# Reading the interface of a minibinder against YaaA

A leucine sits on a surface loop of the S4 domain-containing protein YaaA, a greasy side chain flanked by a glutamate and an arginine. That loop and the end of a neighbouring helix form the target site for a 94-residue minibinder. All structures and binding effects here are model predictions, and experiments might show something different.

Target sequence: MKEVKISTEYIKLDQFLKWVGVCDTGVDAKHFILDGNVKVNGELELRRGRKLYPEDKVEAGGTQFLVK

Starting binder: QQEQLKKEDKAIRDNLTGVLKDEEMDAAIATIYRKAYTKSFAEMEERRLKMAAKASPAEAKLMYERLAKLKEFFKEFLKKLEAKRKALALAASQ

The leucine is the target's Leu46. The binder's first helix runs past target Glu43 and Arg47, while its second faces Leu44 and Leu46. Each candidate is made from the running best and compared with it.

## 1. A36Q

Binder Ala36, in the second helix, only grazes target Leu44 and Leu46. With glutamine there, the candidate is a better predicted binder, and A36Q is carried forward.

Gln36 hydrogen-bonds to the backbone of target Leu34 and Asp35 and rests against Leu46, while binder Ile32 gains contact with Leu34. Leu34 and Asp35 lie at the end of a helix, where backbone carbonyls often lack partners. The likely advantage is that glutamine can reach them and donate hydrogen bonds.

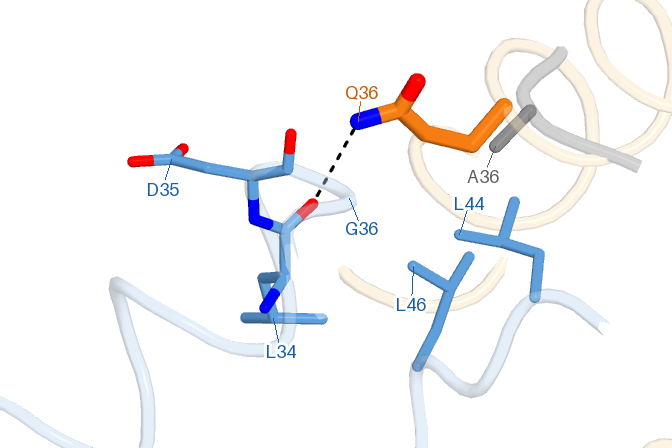
A36Q, with the old side chain in gray, the new one in orange, and target Leu34, Asp35, Gly36, Leu44 and Leu46 in blue. The close-ups each come from a single predicted structure, whose polar contacts are dashed; some don't hold up in repeat predictions, and the text doesn't count them.

## 2. E8Q and Y33F

In the binder's first helix, Glu8 sits near the like charge of target Glu43; in the second, Tyr33 leans on target Leu46. Mutating both leaves predicted binding about the same, so neither change is kept.

Gln8 hardly reaches Glu43, and Phe33 contacts target Leu34, Leu46 and Arg47. Meanwhile, binder Tyr37 loses its hydrogen bond to the target's Leu44 backbone. Gains and losses may cancel, or each mutation may simply matter little.

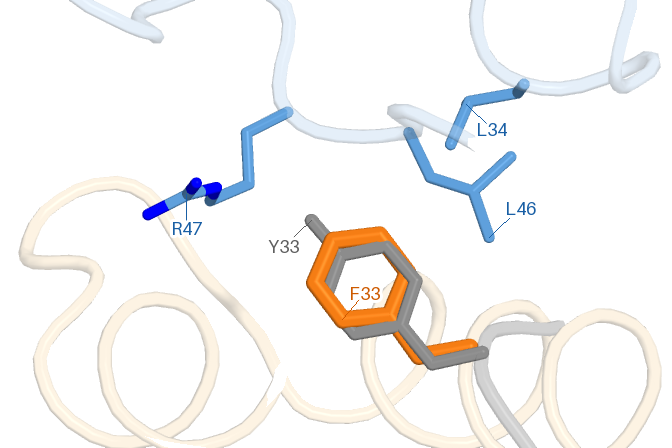
Y33F beside target Leu34, Leu46 and Arg47.

## 3. S40Y

Ser40, further along the binder's second helix, touches target Leu44. Tyrosine makes this a better predicted binder, which becomes the running best.

Tyr40 keeps the Leu44 contact and adds a hydrogen bond to target Glu43. A ring can cover a leucine while holding its hydroxyl out to a carboxylate, which plausibly explains the gain. It comes even though binder Tyr37 gives up its hydrogen bond to the target's Leu46 backbone.

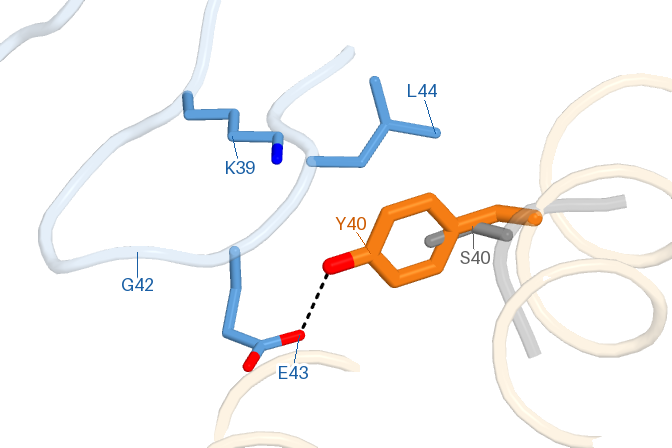
S40Y with target Lys39, Gly42, Glu43 and Leu44.

## 4. N15T and Y33I

Binder Asn15 lies against target Glu43 and hydrogen-bonds to the Leu44 backbone, while binder Tyr33 now touches target Leu34 and Leu46. The double mutant is a better predicted binder, and both mutations stay.

Thr15 only brushes the target loop, and Ile33 sits against Leu46. Elsewhere, binder Ile12 regains contact with Glu43 and binder Ile29 meets Leu34. Smaller side chains may let the helices settle more snugly, enough to outweigh a lost hydrogen bond, but neither mutation can be credited separately.

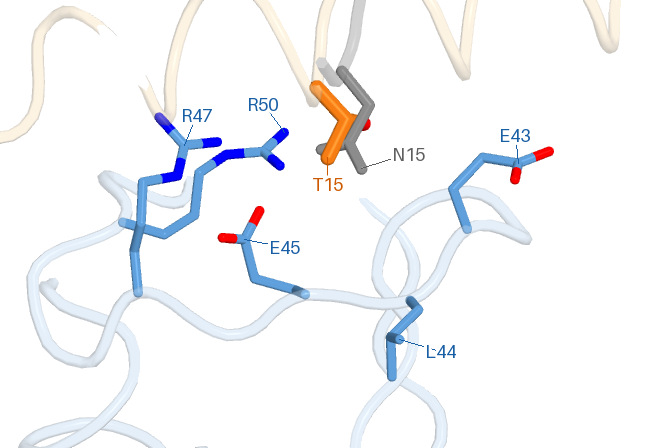
N15T near target Glu43, Leu44, Glu45, Arg47 and Arg50.

## 5. I32M

Ile32, in the binder's second helix, rests on target Leu34. The methionine version is a poorer predicted binder, so isoleucine remains.

Met32 touches the same leucine, and the contacts don't explain the drop. One possibility is that flexible methionine costs more to hold in place than branched isoleucine, with no new contact to repay it.

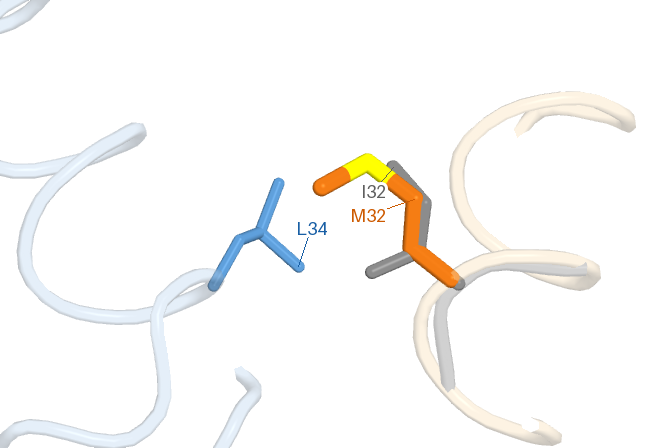
I32M next to target Leu34.

## 6. Y37W

Binder Tyr37 lies across target Leu44 and Leu46 and hydrogen-bonds to the Leu44 backbone. Swapping it for tryptophan gives a poorer predicted binder, and the running best stands.

Trp37 still touches Leu44, but the hydrogen bond and the Leu46 contact are gone. The larger ring carries its donor in a different place, so it probably cannot match tyrosine's fit to this loop.

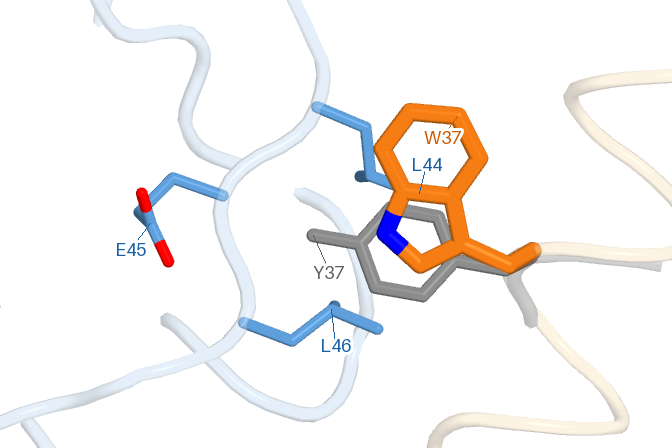
Y37W with target Leu44, Glu45 and Leu46.

## 7. G18W

Gly18, in the binder's first helix, hydrogen-bonds through its backbone to target Arg47. With tryptophan here, the candidate is a far poorer predicted binder and is set aside.

Trp18 contacts target Arg47 and Arg50, but the backbone hydrogen bond disappears and binder Ile12 comes away from target Glu43. Glycine likely leaves room for the arginine to reach the main chain, whereas a bulky ring blocks that approach and may displace the helix.

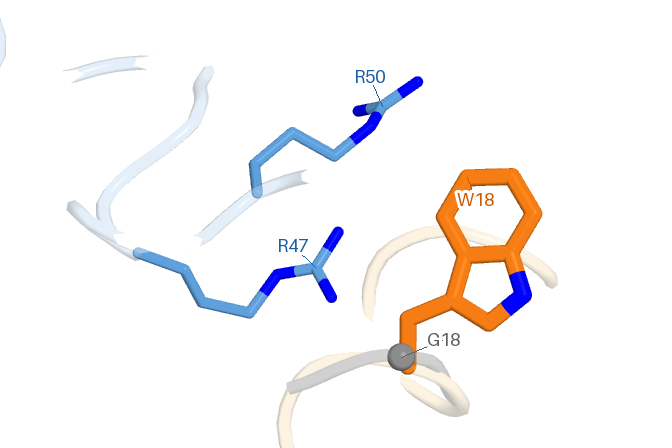
G18W alongside target Arg47 and Arg50.

## 8. D22E and I33V

Asp22, in the loop between the binder's first and second helices, lies against target Arg47, and binder Ile33 against target Leu46. Lengthening the first and shortening the second yields a poorer predicted binder, so both are left as they were.

Glu22 and Val33 keep those partners, but a salt bridge that the running best makes between binder Glu24 and target Lys12 is lost. The longer acid may shift the binder's loop, or valine may cover Leu46 less well. This pair cannot distinguish the two ideas.

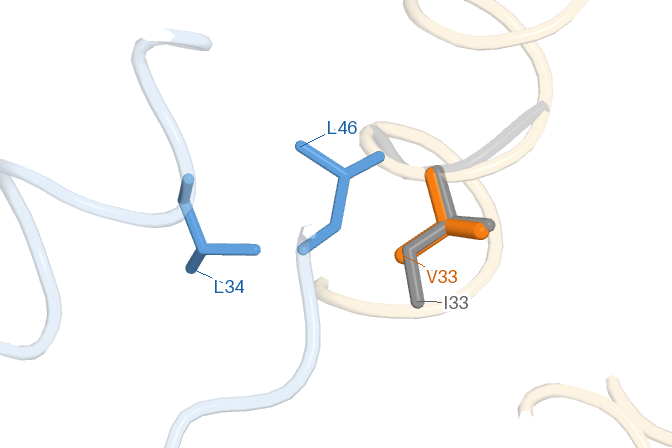
I33V with target Leu34 and Leu46.

## 9. E24K

This mutation reverses the charge of binder Glu24, the loop residue paired with target Lys12. The result is a poorer predicted binder, and glutamate is retained.

Lys24 makes contact with target Arg48, but its positive charge now sits near those of Lys12 and Arg48. Trading attraction for repulsion at this basic patch is the likely cost.

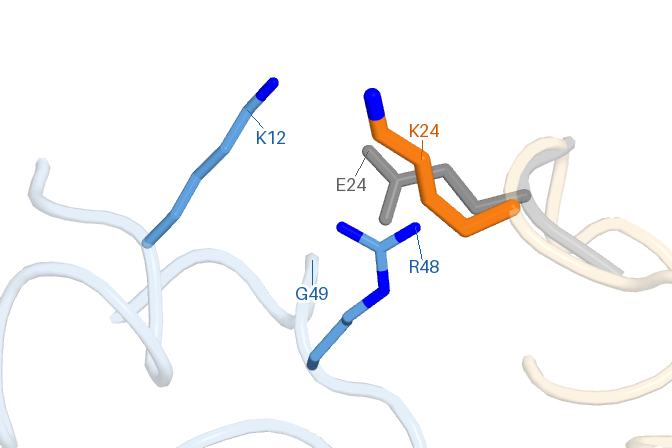
E24K near target Lys12, Arg48 and Gly49.

## 10. Q36E

Binder Gln36 hydrogen-bonds to the backbone of target Leu34 and Asp35 and touches Leu46. Glutamate, almost identical in shape, produces a far poorer predicted binder and is not adopted.

Glu36 keeps only the Leu46 contact. A charged carboxylate cannot donate hydrogen bonds to carbonyls, and it is probably repelled by Asp35 and the partial negative charge at the helix end.

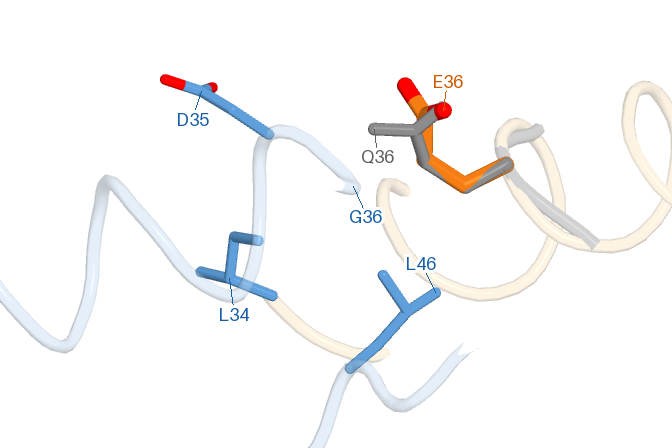
Q36E beside target Leu34, Asp35, Gly36 and Leu46.

## 11. Q36H

Histidine now replaces the same Gln36, which links the target's helix end to Leu46. This candidate is a much poorer predicted binder than the running best, which keeps glutamine.

His36 hydrogen-bonds to the backbone of target Leu34 and contacts Asp35 and Leu46, but no longer bonds to the Asp35 backbone. That seems a modest change for so large a drop. Perhaps a rigid ring fits badly where a flexible chain can adjust.

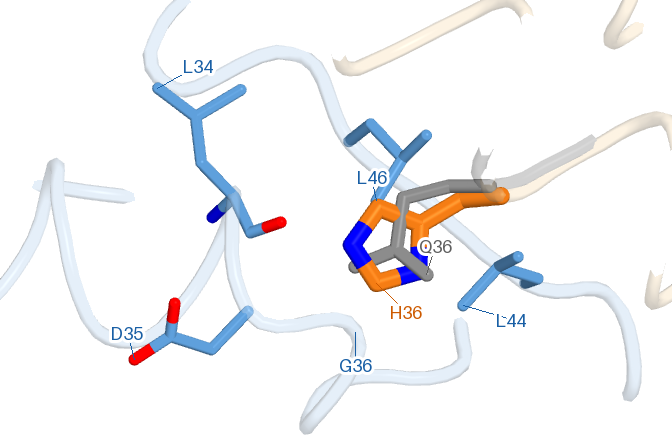
Q36H among target Leu34, Asp35, Gly36, Leu44 and Leu46.

## 12. Y37Q and Y40F

Binder Tyr37 covers target Leu44 and Leu46 and bonds to the Leu44 backbone; binder Tyr40 touches Leu44 and bonds to target Glu43. Changing them together makes a far poorer predicted binder, and both tyrosines stay.

No reliable bound arrangement emerges, so the new contacts are unknown. Chemically, position 37 loses its ring and position 40 its hydroxyl, and either loss could undermine the hold on the target loop.

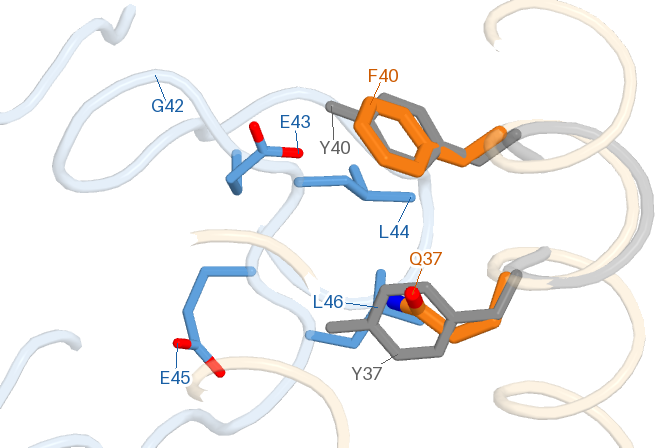
Y37Q and Y40F, laid onto the earlier design's pose, with target Gly42, Glu43, Leu44, Glu45 and Leu46.

## 13. E24D and Y40L

Binder Glu24 pairs with target Lys12, and binder Tyr40 engages target Glu43 and Leu44. With aspartate and leucine in their places, the design is a far poorer predicted binder and goes no further.

Its placement on the target is again too uncertain to read contacts from. Aspartate has less reach and leucine has no hydroxyl, so widely separated parts of the interface may be weakened at once. How the cost divides is unknown.

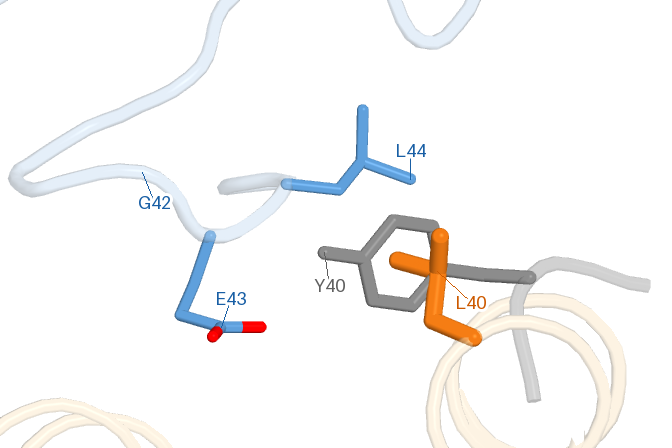
Y40L with target Gly42, Glu43 and Leu44.

## 14. Y37M

Here binder Tyr37, with its backbone hydrogen bond to target Leu44 and its contacts with Leu44 and Leu46, is the only residue mutated. Methionine gives a much poorer predicted binder, leaving the running best unchanged.

Met37 holds on to Leu46 alone. Binder Ile29 picks up target Lys30, while binder Ile12 loses target Glu43. Taken with the smaller penalty for tryptophan, this suggests that both an aromatic ring over Leu44 and a well-placed hydroxyl matter.

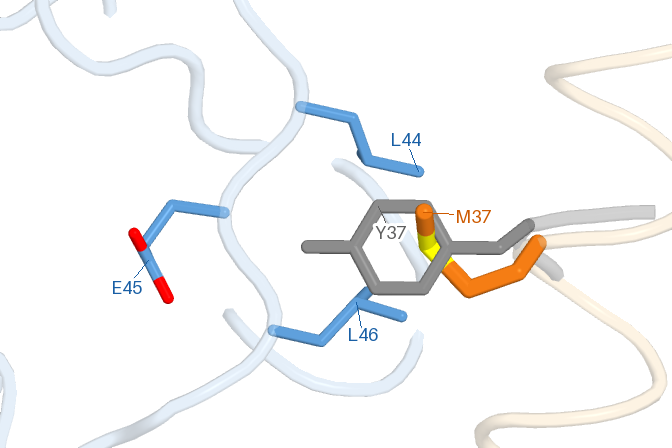
Y37M next to target Leu44, Glu45 and Leu46.

## 15. Q36I

Isoleucine takes the place of binder Gln36, the partner of target Leu46 and of the Leu34 and Asp35 backbone. The candidate is a far poorer predicted binder and is dropped.

Ile36 touches Leu46, but its side chain cannot hydrogen-bond, and binder Ile32 loses Leu34. Binder Tyr40 gains a bond to the target's Leu44 backbone, evidently without making up the difference. A branched hydrocarbon probably crowds the polar helix end while offering it no partner.

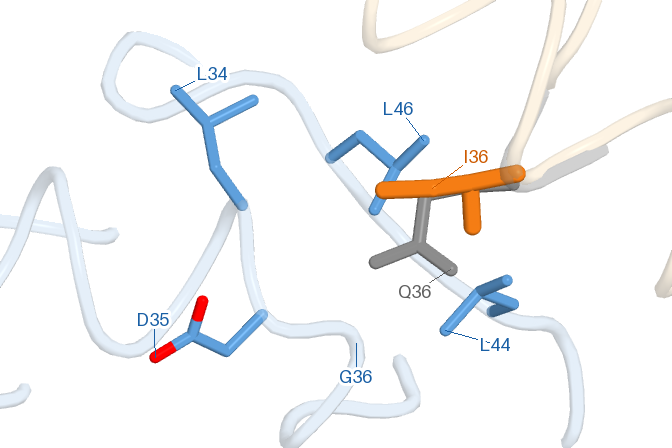
Q36I with target Leu34, Asp35, Gly36, Leu44 and Leu46.

## 16. T17D

Thr17, in the binder's first helix, has no consistent contact with the target. The aspartate variant is a comparable predicted binder, and threonine is kept.

Asp17 finds no lasting partner either. The position presumably tolerates a new charge because it lies outside the interface, even though it is next door to binder Gly18.

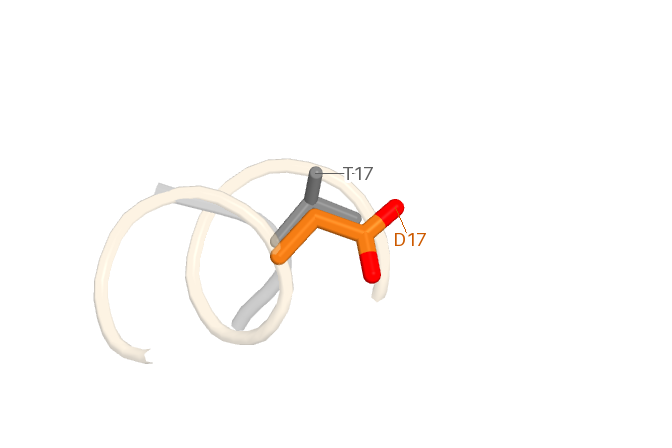
T17D, with no target residue close enough to be drawn.

## 17. Q36K

This mutation puts a positive charge at binder position 36, where glutamine bonds to the backbone of target Leu34 and Asp35 and leans on Leu46. Predicted binding is essentially unchanged, and the running best keeps Gln36.

Lys36 lies against Leu34, Asp35 and Leu46 without those hydrogen bonds, so they are not the only way to satisfy this spot. Lysine is long and flexible like glutamine, and its attraction to Asp35 and the helix end may compensate.

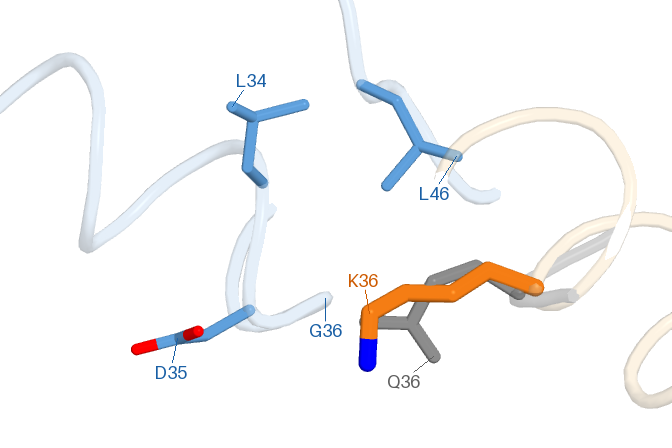
Q36K near target Leu34, Asp35, Gly36 and Leu46.

## 18. E24D and Q36A

Binder Glu24, salt-bridged to target Lys12, is shortened, and binder Gln36, bonded to the target's helix end, returns to alanine. The combination is a poorer predicted binder and is not carried forward.

Asp24 loses the bridge and merely skims target Gly49. Ala36 scarcely reaches target Leu44 and Leu46, and binder Ile32 parts from Leu34. In effect this undoes the first candidate's contacts, although lost reach at either position could contribute.

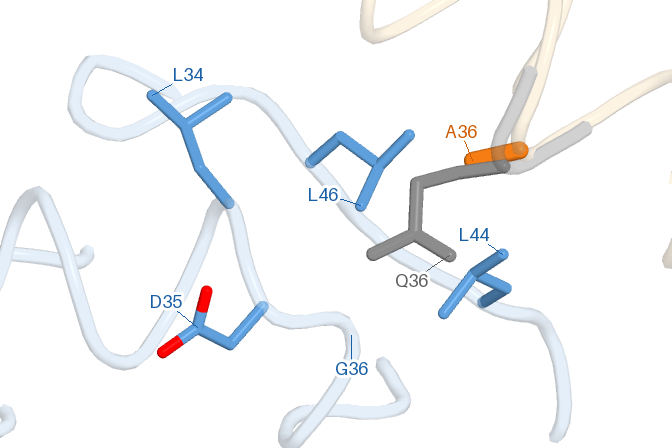
Q36A beside target Leu34, Asp35, Gly36, Leu44 and Leu46.

## 19. I12F

Ile12, in the binder's first helix, rests against target Glu43. The phenylalanine variant is a better predicted binder and becomes the running best.

Phe12 contacts the same glutamate, and binder Glu8 no longer sits close to that like charge. The ring may cover the hydrocarbon part of Glu43 more fully while keeping the acids apart. Charge relief is an uncertain explanation by itself, since the candidate containing E8Q shows no gain.

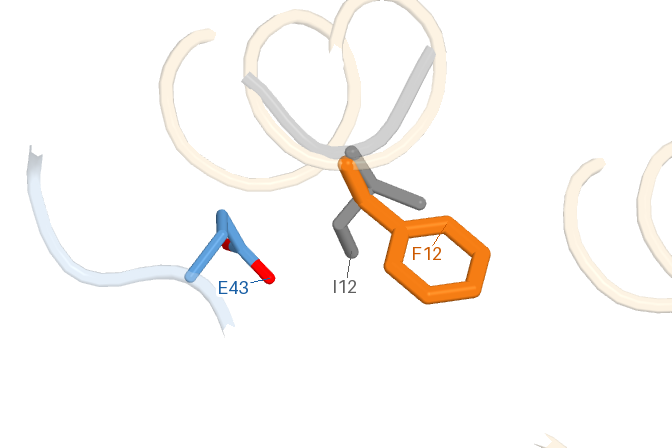
I12F with target Glu43.

## The resulting design

Candidate 19 is the overall best and a far better predicted binder than the start, with a confidently modelled interface. It carries I12F, N15T, Y33I, A36Q and S40Y.

Final sequence: QQEQLKKEDKAFRDTLTGVLKDEEMDAAIATIIRKQYTKYFAEMEERRLKMAAKASPAEAKLMYERLAKLKEFFKEFLKKLEAKRKALALAASQ

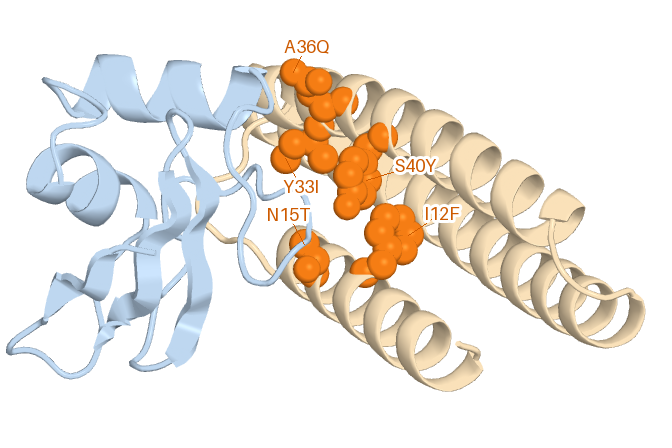
The whole final complex, with the target in pale blue, the binder in pale orange and the side chains that differ from the start as orange spheres.

## What this target wants

The predictions favor a second helix that covers the target's leucines while satisfying the polar groups beside them. Binder position 37 does best with tyrosine, which spans target Leu44 and Leu46 and bonds to the backbone. Tyrosine at 40 links target Leu44 and Glu43. Position 36 suits a long, flexible side chain with an amide or positive tip facing the target's helix end: glutamine, or about equally lysine. Binder isoleucines 29, 32 and 33 supply hydrophobic contact with target Leu34 and Leu46.

Elsewhere on the binder, the favored pattern is phenylalanine at 12 against target Glu43, glycine at 18 to admit target Arg47 beside binder Val19 and Asp22, and glutamate at 24 to reach target Lys12.

The predictions argue against an acid, a rigid ring or a branched hydrocarbon at 36, and against replacing Tyr37. They also disfavor bulk at 18, positive charge at 24 and methionine at 32.